The target was a bacterial protein of the nuclear transport factor 2 family. Its binding site lay across β-strands and the neighbouring helices and loops, where exposed hydrophobic side chains were bordered by charged ones. The binder was a helical miniprotein of 63 residues. All structures and effects on binding described here were inferred by computation, not observed.

Target sequence: MTEGKEETIKRYFSAWIHKGSDALNDLFEGDIFYSECYGPEYHGLSQVKRWFSEWNERGTVIQWDIKRMIHENEDYVVEWFFKCLYDGNLEAFDGVSWITFGLHGKIIEVKEFQSKSEHHHPYDVHTID

Starting binder sequence: GPSPRELAKLQEFYQDLEFILERREQWYAAAVANGDSEARIERLREHIEQAKRLMAETLEKMQ

Modelled complex:
Amino acid sequence: MTEGKEETIKRYFSAWIHKGSDALNDLFEGDIFYSECYGPEYHGLSQVKRWFSEWNERGTVIQWDIKRMIHENEDYVVEWFFKCLYDGNLEAFDGVSWITFGLHGKIIEVKEFQSKSEHHHPYDVHTID
Amino acid sequence: GPSPRELAKLQEFYQDLEFILERREQWYAAAVANGDSEARIERLREHIEQAKRLMAETLEKMQ
Repeated sequence: MTEGKEETIKRYFSAWIHKGSDALNDLFEGDIFYSECYGPEYHGLSQVKRWFSEWNERGTVIQWDIKRMIHENEDYVVEWFFKCLYDGNLEAFDGVSWITFGLHGKIIEVKEFQSKSEHHHPYDVHTID
Repeated sequence: GPSPRELAKLQEFYQDLEFILERREQWYAAAVANGDSEARIERLREHIEQAKRLMAETLEKMQ
């Protein structure tokens, strides 16, 4: 099976881009735990799907780009960039998802962490002079 | 008038809104073709109008 856990993660990110909530049934365990970077936490696939629907009533994802992915055993850490329109406002930030796979190759836990997407360099990155 | 940095941000936002409008129009057309509920079709219509309103406001700020 070449589609593995990395493909499952990519399909999950794509589901947000395309508002494809039905895809979540194939990607998540029924007893998934989801801790989103905004603060709310969801218990079980039914709550995650409700959140997905309600979020998309107020927002539209523009980008959710995977920058880097590493893993050890069943744990994946995914670095990404996120941009959306929510309640008429543009929001953008960098983030990391810590994704744990359960039995049957489905996601059983997601923890999201965010940081600013705009960065600056308070010190010179080139010290030649 | 906006500064060069402010203008660049407004131009990027306008491009984001163009992308969003195109996607919302596609979802609206699909919802109509699929016979989705009247409530869903109306929400999609409202989302299209939101994007158009934001685009007009953004153009004004670029002046």

In the starting model, the binder's first helix laid Phe13, Asp16, Phe19 and Ile20 over a patch formed by target Ile62, Leu85 and Leu90, while binder Glu12 and Asp16 formed salt bridges with target Lys83. Further along, binder Arg23, Arg24 and Trp27 met target Ile17, His18, Lys19 and Thr60. The second helix reached target Glu57, Leu85 and Gly88. Each step altered the binder and compared it with the best design so far, called the reference.

Step 1 combined p.Phe13Tyr and p.Arg23Glu, and the variant ranked far lower than the starting design. Phe13 had rested against target Leu85 and Leu90, and Arg23 had packed against target Ile17 and hydrogen-bonded to its backbone. The variant could not be placed reliably on the target. A hydroxyl added among leucines and a reversed charge were both plausible causes, and neither was kept.

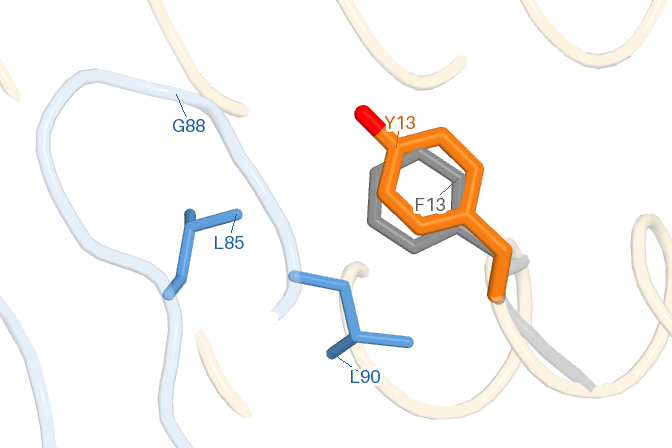
The p.Phe13Tyr variant overlaid on the earlier pose near target Leu85, Gly88 and Leu90, with the old side chain gray, the new one orange and target residues blue. These views use one predicted model apiece and draw its polar contacts as dashes; the description keeps to bonds found in a majority of the models.

Step 2 introduced p.Trp27Arg alone, which underperformed badly in silico. The indole had lain against target His18, Lys19 and Thr60; with arginine, no dependable binding pose emerged. The replacement removed a broad packing surface and brought a positive charge toward Lys19 while the binder still carried Arg24 nearby, probably an unfavourable combination.

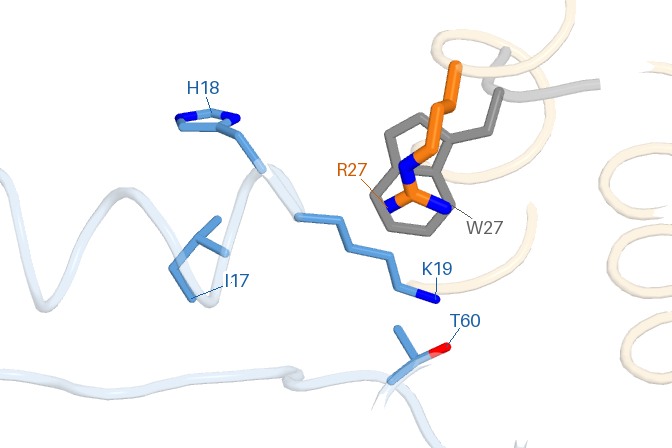
Replacement p.Trp27Arg beside target Ile17, His18, Lys19 and Thr60.

In step 3, p.Phe19Tyr was paired with p.Arg43Leu, and the pair outperformed the reference in silico. Tyr19 packed against target Ile62 as phenylalanine had. On the second helix, Leu43 still touched target Glu57 but gave up arginine's salt bridge, and binder Arg23 lost its contacts with target Ile17. These changes did not explain the gain, although they suggested that the salt bridge was dispensable. Both replacements entered the reference.

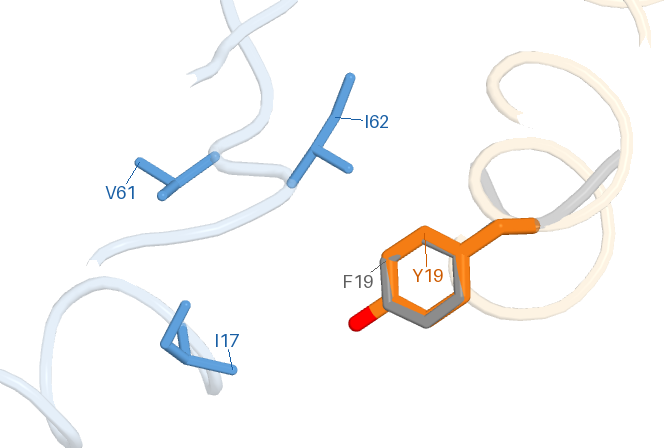
Replacement p.Phe19Tyr beside target Ile17, Val61 and Ile62.

Step 4 tested p.Glu12Tyr with p.Leu54Tyr and ranked much lower, leaving the reference unchanged. Glu12 had paired with target Lys83, and Leu54 had fitted against target Leu85 and Gly88. The new binding geometry was uncertain. Tyrosine could not supply the negative charge at position 12 and may have been too bulky at position 54, but the two effects could not be separated.

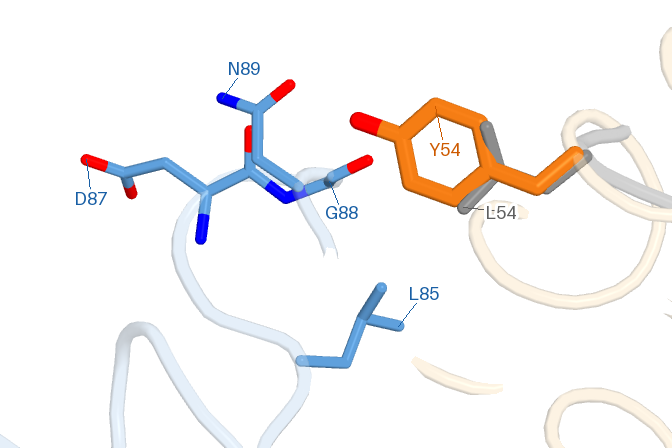
The p.Leu54Tyr variant overlaid on the earlier pose near target Leu85, Asp87, Gly88 and Asn89.

With p.Gln50His, step 5 underperformed by a wide margin in silico and was discarded. Gln50 had only grazed target Leu85, Asp87 and Gly88, yet the histidine variant had no trustworthy pose. Such light contacts hardly accounted for the loss. Possibly a rigid ring fitted beside this loop less easily than a flexible amide.

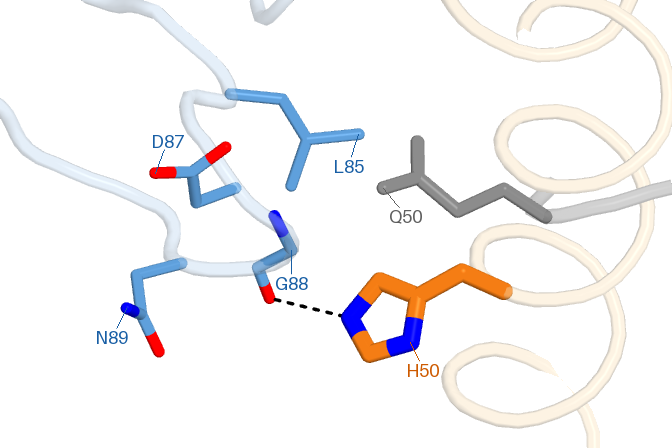
Replacement p.Gln50His beside target Leu85, Asp87, Gly88 and Asn89.

Step 6 brought together p.Ile20Met and p.Leu43Phe; this design ranked far below the reference and was dropped. Ile20 had sat among target Thr60, Ile62 and Leu85, and Leu43 against target Glu57. Both new residues were hydrophobic, but the complex was no longer predicted with confidence. Shape may have mattered, since methionine is longer and lacks isoleucine's β-branch, and phenylalanine is bulkier than leucine.

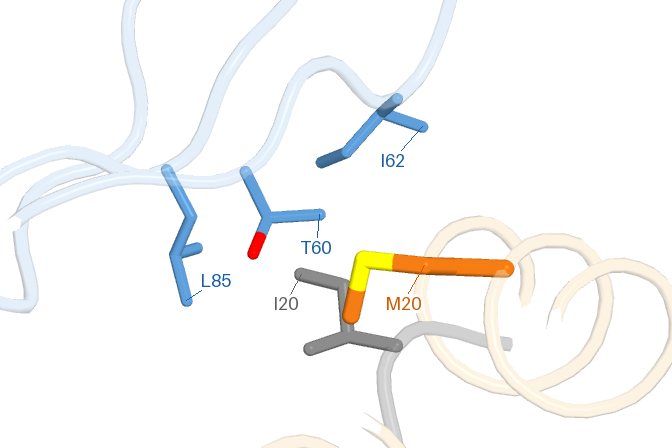
Replacement p.Ile20Met beside target Thr60, Ile62 and Leu85.

In step 7, p.Ile20Ser and p.Leu54Val together underperformed heavily in silico, and neither was retained. Both original side chains had packed against target Leu85, one from each helix. No reliable pose remained to inspect, but shortening both, and making one polar, would be expected to leave the hydrophobic patch poorly covered.

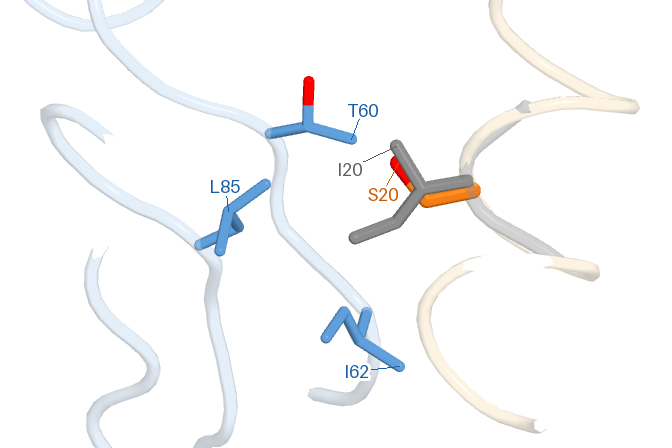
The p.Ile20Ser variant overlaid on the earlier pose near target Thr60, Ile62 and Leu85.

Step 8 made the single replacement p.Leu43Asn, which ranked higher and became the reference. Leucine had merely leaned on target Glu57, whereas asparagine hydrogen-bonded to that residue's backbone. Binder His47 shifted its packing from target Glu57 to Arg58, and binder Asp16 added packing against target Lys83. A short amide able to reach the backbone appeared to suit this polar edge better than a hydrocarbon.

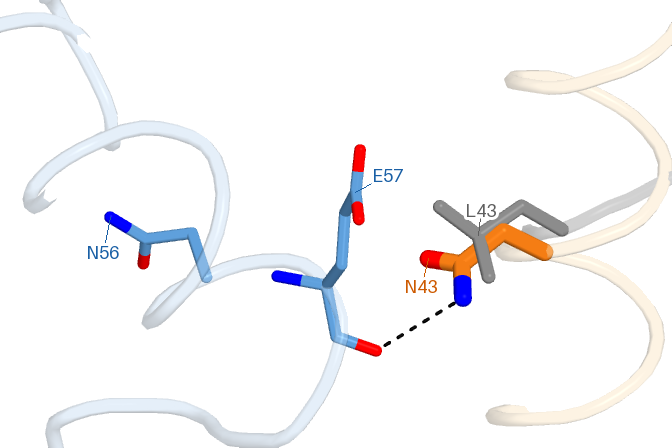
Replacement p.Leu43Asn beside target Asn56 and Glu57.

At the same position, step 9 introduced p.Asn43Val, which underperformed in silico. Valine, whose side chain cannot hydrogen-bond, made no persistent contact with the target, and binder His47 returned from target Arg58 to Glu57. This reversal supported the inference that the backbone hydrogen bond was useful, and Asn43 stayed.

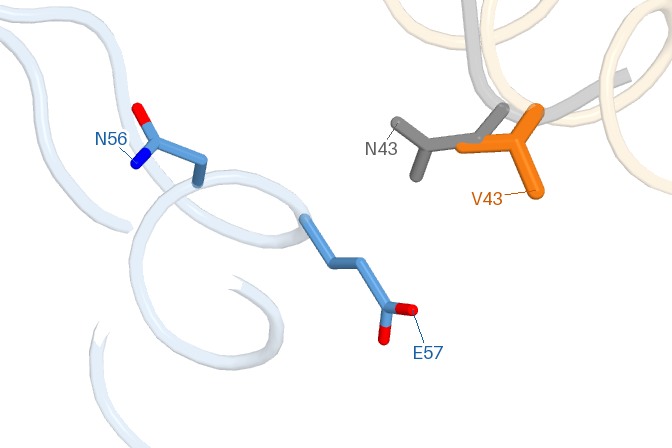
Replacement p.Asn43Val beside target Asn56 and Glu57.

Step 10 combined p.Lys9Leu with p.Arg23Glu, ranked far lower and was set aside. In the reference, Lys9 only brushed target Glu118, while Arg23 now hydrogen-bonded to target His18. The variant's position on the target was unresolved. Each replacement removed a positive charge, but position 23 had the more definite contact to lose.

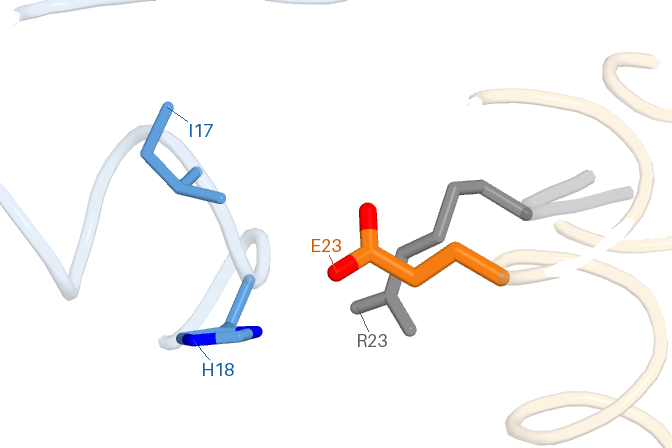
Replacement p.Arg23Glu beside target Ile17 and His18.

The replacements in step 11 were p.Leu17Met and p.Trp27Asp, and the design underperformed severely in silico. Met17 packed against target Leu85, which leucine had scarcely reached. Asp27 hydrogen-bonded to and packed against target His18, but lacked tryptophan's contacts with Lys19 and Thr60.

The surrounding interface also rearranged. Binder Arg23 exchanged its bond to target His18 for packing on Ile17, and binder Arg24 bonded to the Ile17 backbone while approaching the like charge of target Lys19. Binder Phe13 and Asp16 lost packing against target Leu85 and Lys83, respectively. The new contacts apparently did not repay these costs, and the reference stood.

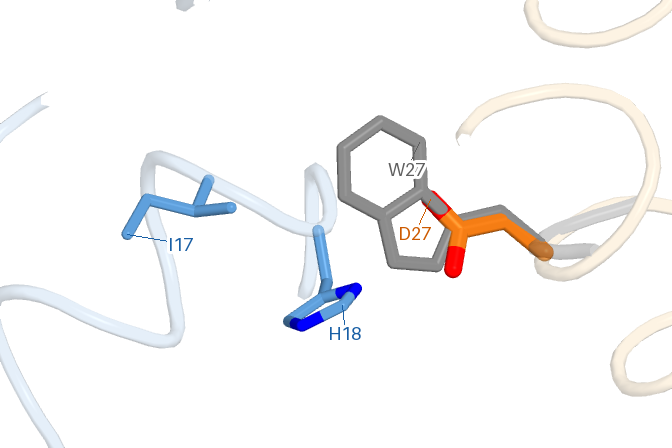
Replacement p.Trp27Asp beside target Ile17 and His18, with the old binder overlaid on the new pose.

Step 12 applied p.Arg23Glu by itself, and it ranked far lower. Arginine's hydrogen bond to target His18 gave way to a complex with no credible pose, perhaps because a shorter, negative side chain suited this location poorly. Arg23 was kept. Since this replacement was so damaging alone, steps 1 and 10 said little about Tyr13 or Leu9.

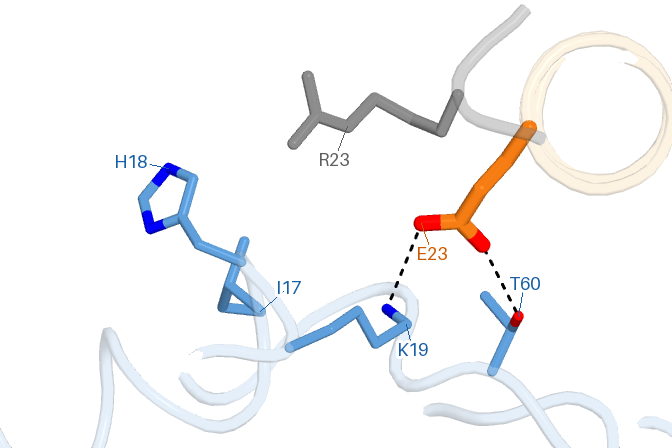
Replacement p.Arg23Glu beside target Ile17, His18, Lys19 and Thr60.

Step 13 joined p.Glu12Ser to p.Ile20Phe and greatly underperformed the reference in silico, so both were rejected. Serine could not reproduce the salt bridge to target Lys83, and an aromatic ring may have crowded the space isoleucine had filled among target Thr60, Ile62 and Leu85. Without a secure pose, either explanation remained possible.

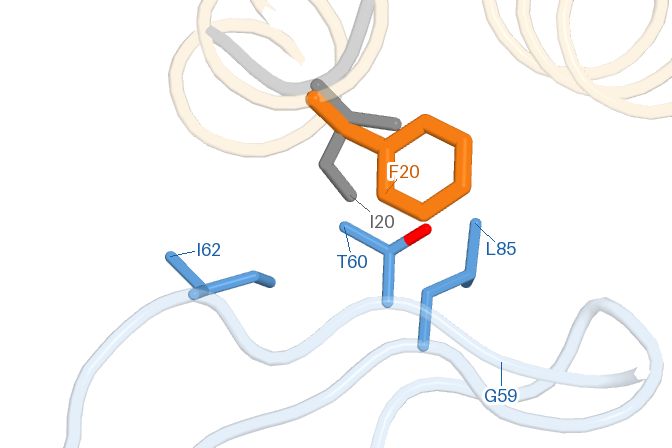
The p.Ile20Phe variant overlaid on the earlier pose near target Gly59, Thr60, Ile62 and Leu85.

In step 14, p.Arg24Glu and p.His47Leu produced a design that ranked higher, and both were carried forward. Glu24 preserved the hydrogen bond to target Thr60 while reversing the charge near target Lys19, which may have relieved repulsion. His47 had bonded to the backbone of target Glu57 and packed against Arg58; Leu47 only skimmed these residues, Lys19 and Asn56. Binder Asn43 gained packing against Glu57.

Neither replacement could be credited separately. Binder Arg23 also lost its bond to target His18, so loss of that bond alone was an unlikely explanation for step 12.

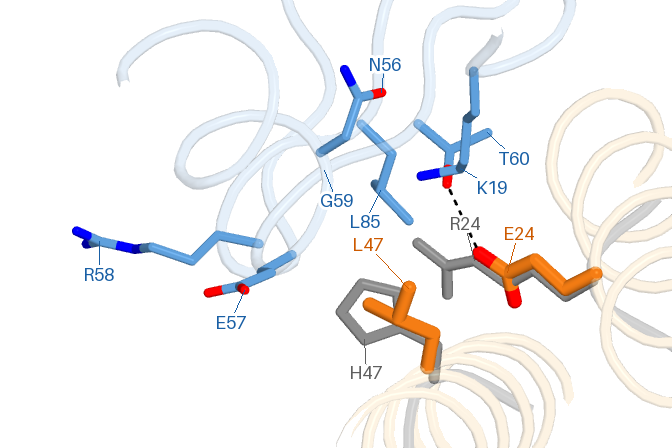
Replacements p.His47Leu and p.Arg24Glu beside target Lys19, Asn56, Glu57, Arg58 and Thr60.

Step 15 paired p.Asp16Trp with p.Tyr19Phe, which ranked much lower and was not adopted. Position 19 packed against target Ile62 with either ring. Trp16 packed against Ile62 and Lys83 but could not form aspartate's salt bridge, and binder Glu12 lost its bridge to Lys83 as well. New bonds from binder Arg23 to the backbone of target Val61 and Ile62 evidently did not compensate. Loss of the acidic partners of Lys83 was the likeliest cause, although it was not isolated.

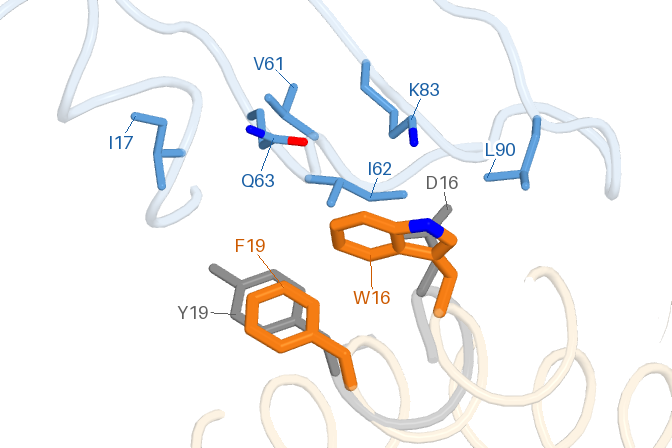
Replacements p.Asp16Trp and p.Tyr19Phe beside target Ile17, Val61, Ile62, Gln63, Lys83 and Leu90.

Step 16 combined p.Ile20Val with p.Trp27Arg, outperformed the reference in silico and replaced it. Valine, smaller but still β-branched, kept isoleucine's contacts with target Thr60, Ile62 and Leu85. Arg27 gave up tryptophan's packing against target His18 and Thr60, hydrogen-bonded to the backbone of Ile17, and lay against Lys19 despite their like charges. Binder Glu24 formed a salt bridge with Lys19, binder Arg23 regained its bond to His18, and binder Leu17 packed against target Leu85 as Phe13 lost that contact.

The same arginine had ranked far lower in step 2, when position 24 was also positive. Glu24 plausibly now offset the repulsion from Lys19, although Val20 and the other intervening replacements could also have contributed.

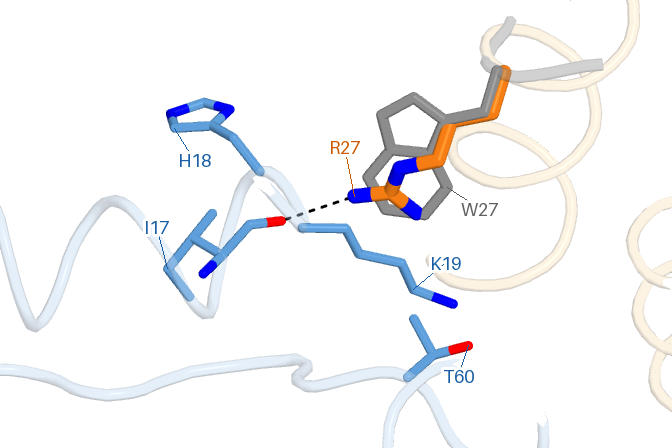
Replacement p.Trp27Arg beside target Ile17, His18, Lys19 and Thr60.

The design from step 16 was the best overall. It ranked far higher than the start and had a confidently predicted interface, carrying p.Phe19Tyr, p.Ile20Val, p.Arg24Glu, p.Trp27Arg, p.Arg43Asn and p.His47Leu.

Final binder sequence: GPSPRELAKLQEFYQDLEYVLEREEQRYAAAVANGDSEARIENLRELIEQAKRLMAETLEKMQ

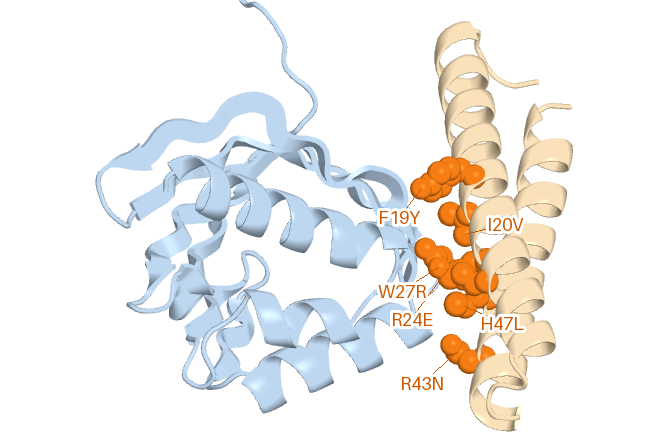
The whole final complex, with the target pale blue, the binder pale orange and side chains that differ from the start shown as orange spheres.

For this target, the predictions favoured a hydrophobic centre with well-matched polar edges. Binder Phe13, Leu17, Tyr19, Val20 and Leu54 covered target Ile62, Leu85 and Leu90, with a compact, β-branched side chain at position 20. Acidic residues at binder positions 12 and 16 paired with target Lys83. At the other edge, the favoured arrangement was Arg23 toward target His18, Glu24 toward Lys19 and Thr60, and Arg27 toward the Ile17 backbone. On the second helix, a short amide at position 43 reached the backbone of target Glu57, and Gln50 lay against Gly88.

The clearest things to avoid, as predicted by single replacements, were glutamate at binder position 23, histidine at 50, leucine or valine in place of Asn43, and arginine at 27 in the starting context, where Arg24 was present. Paired replacements argued more tentatively against removing the acids near target Lys83, putting a long, aromatic or small polar residue at position 20, or changing the size of Leu54.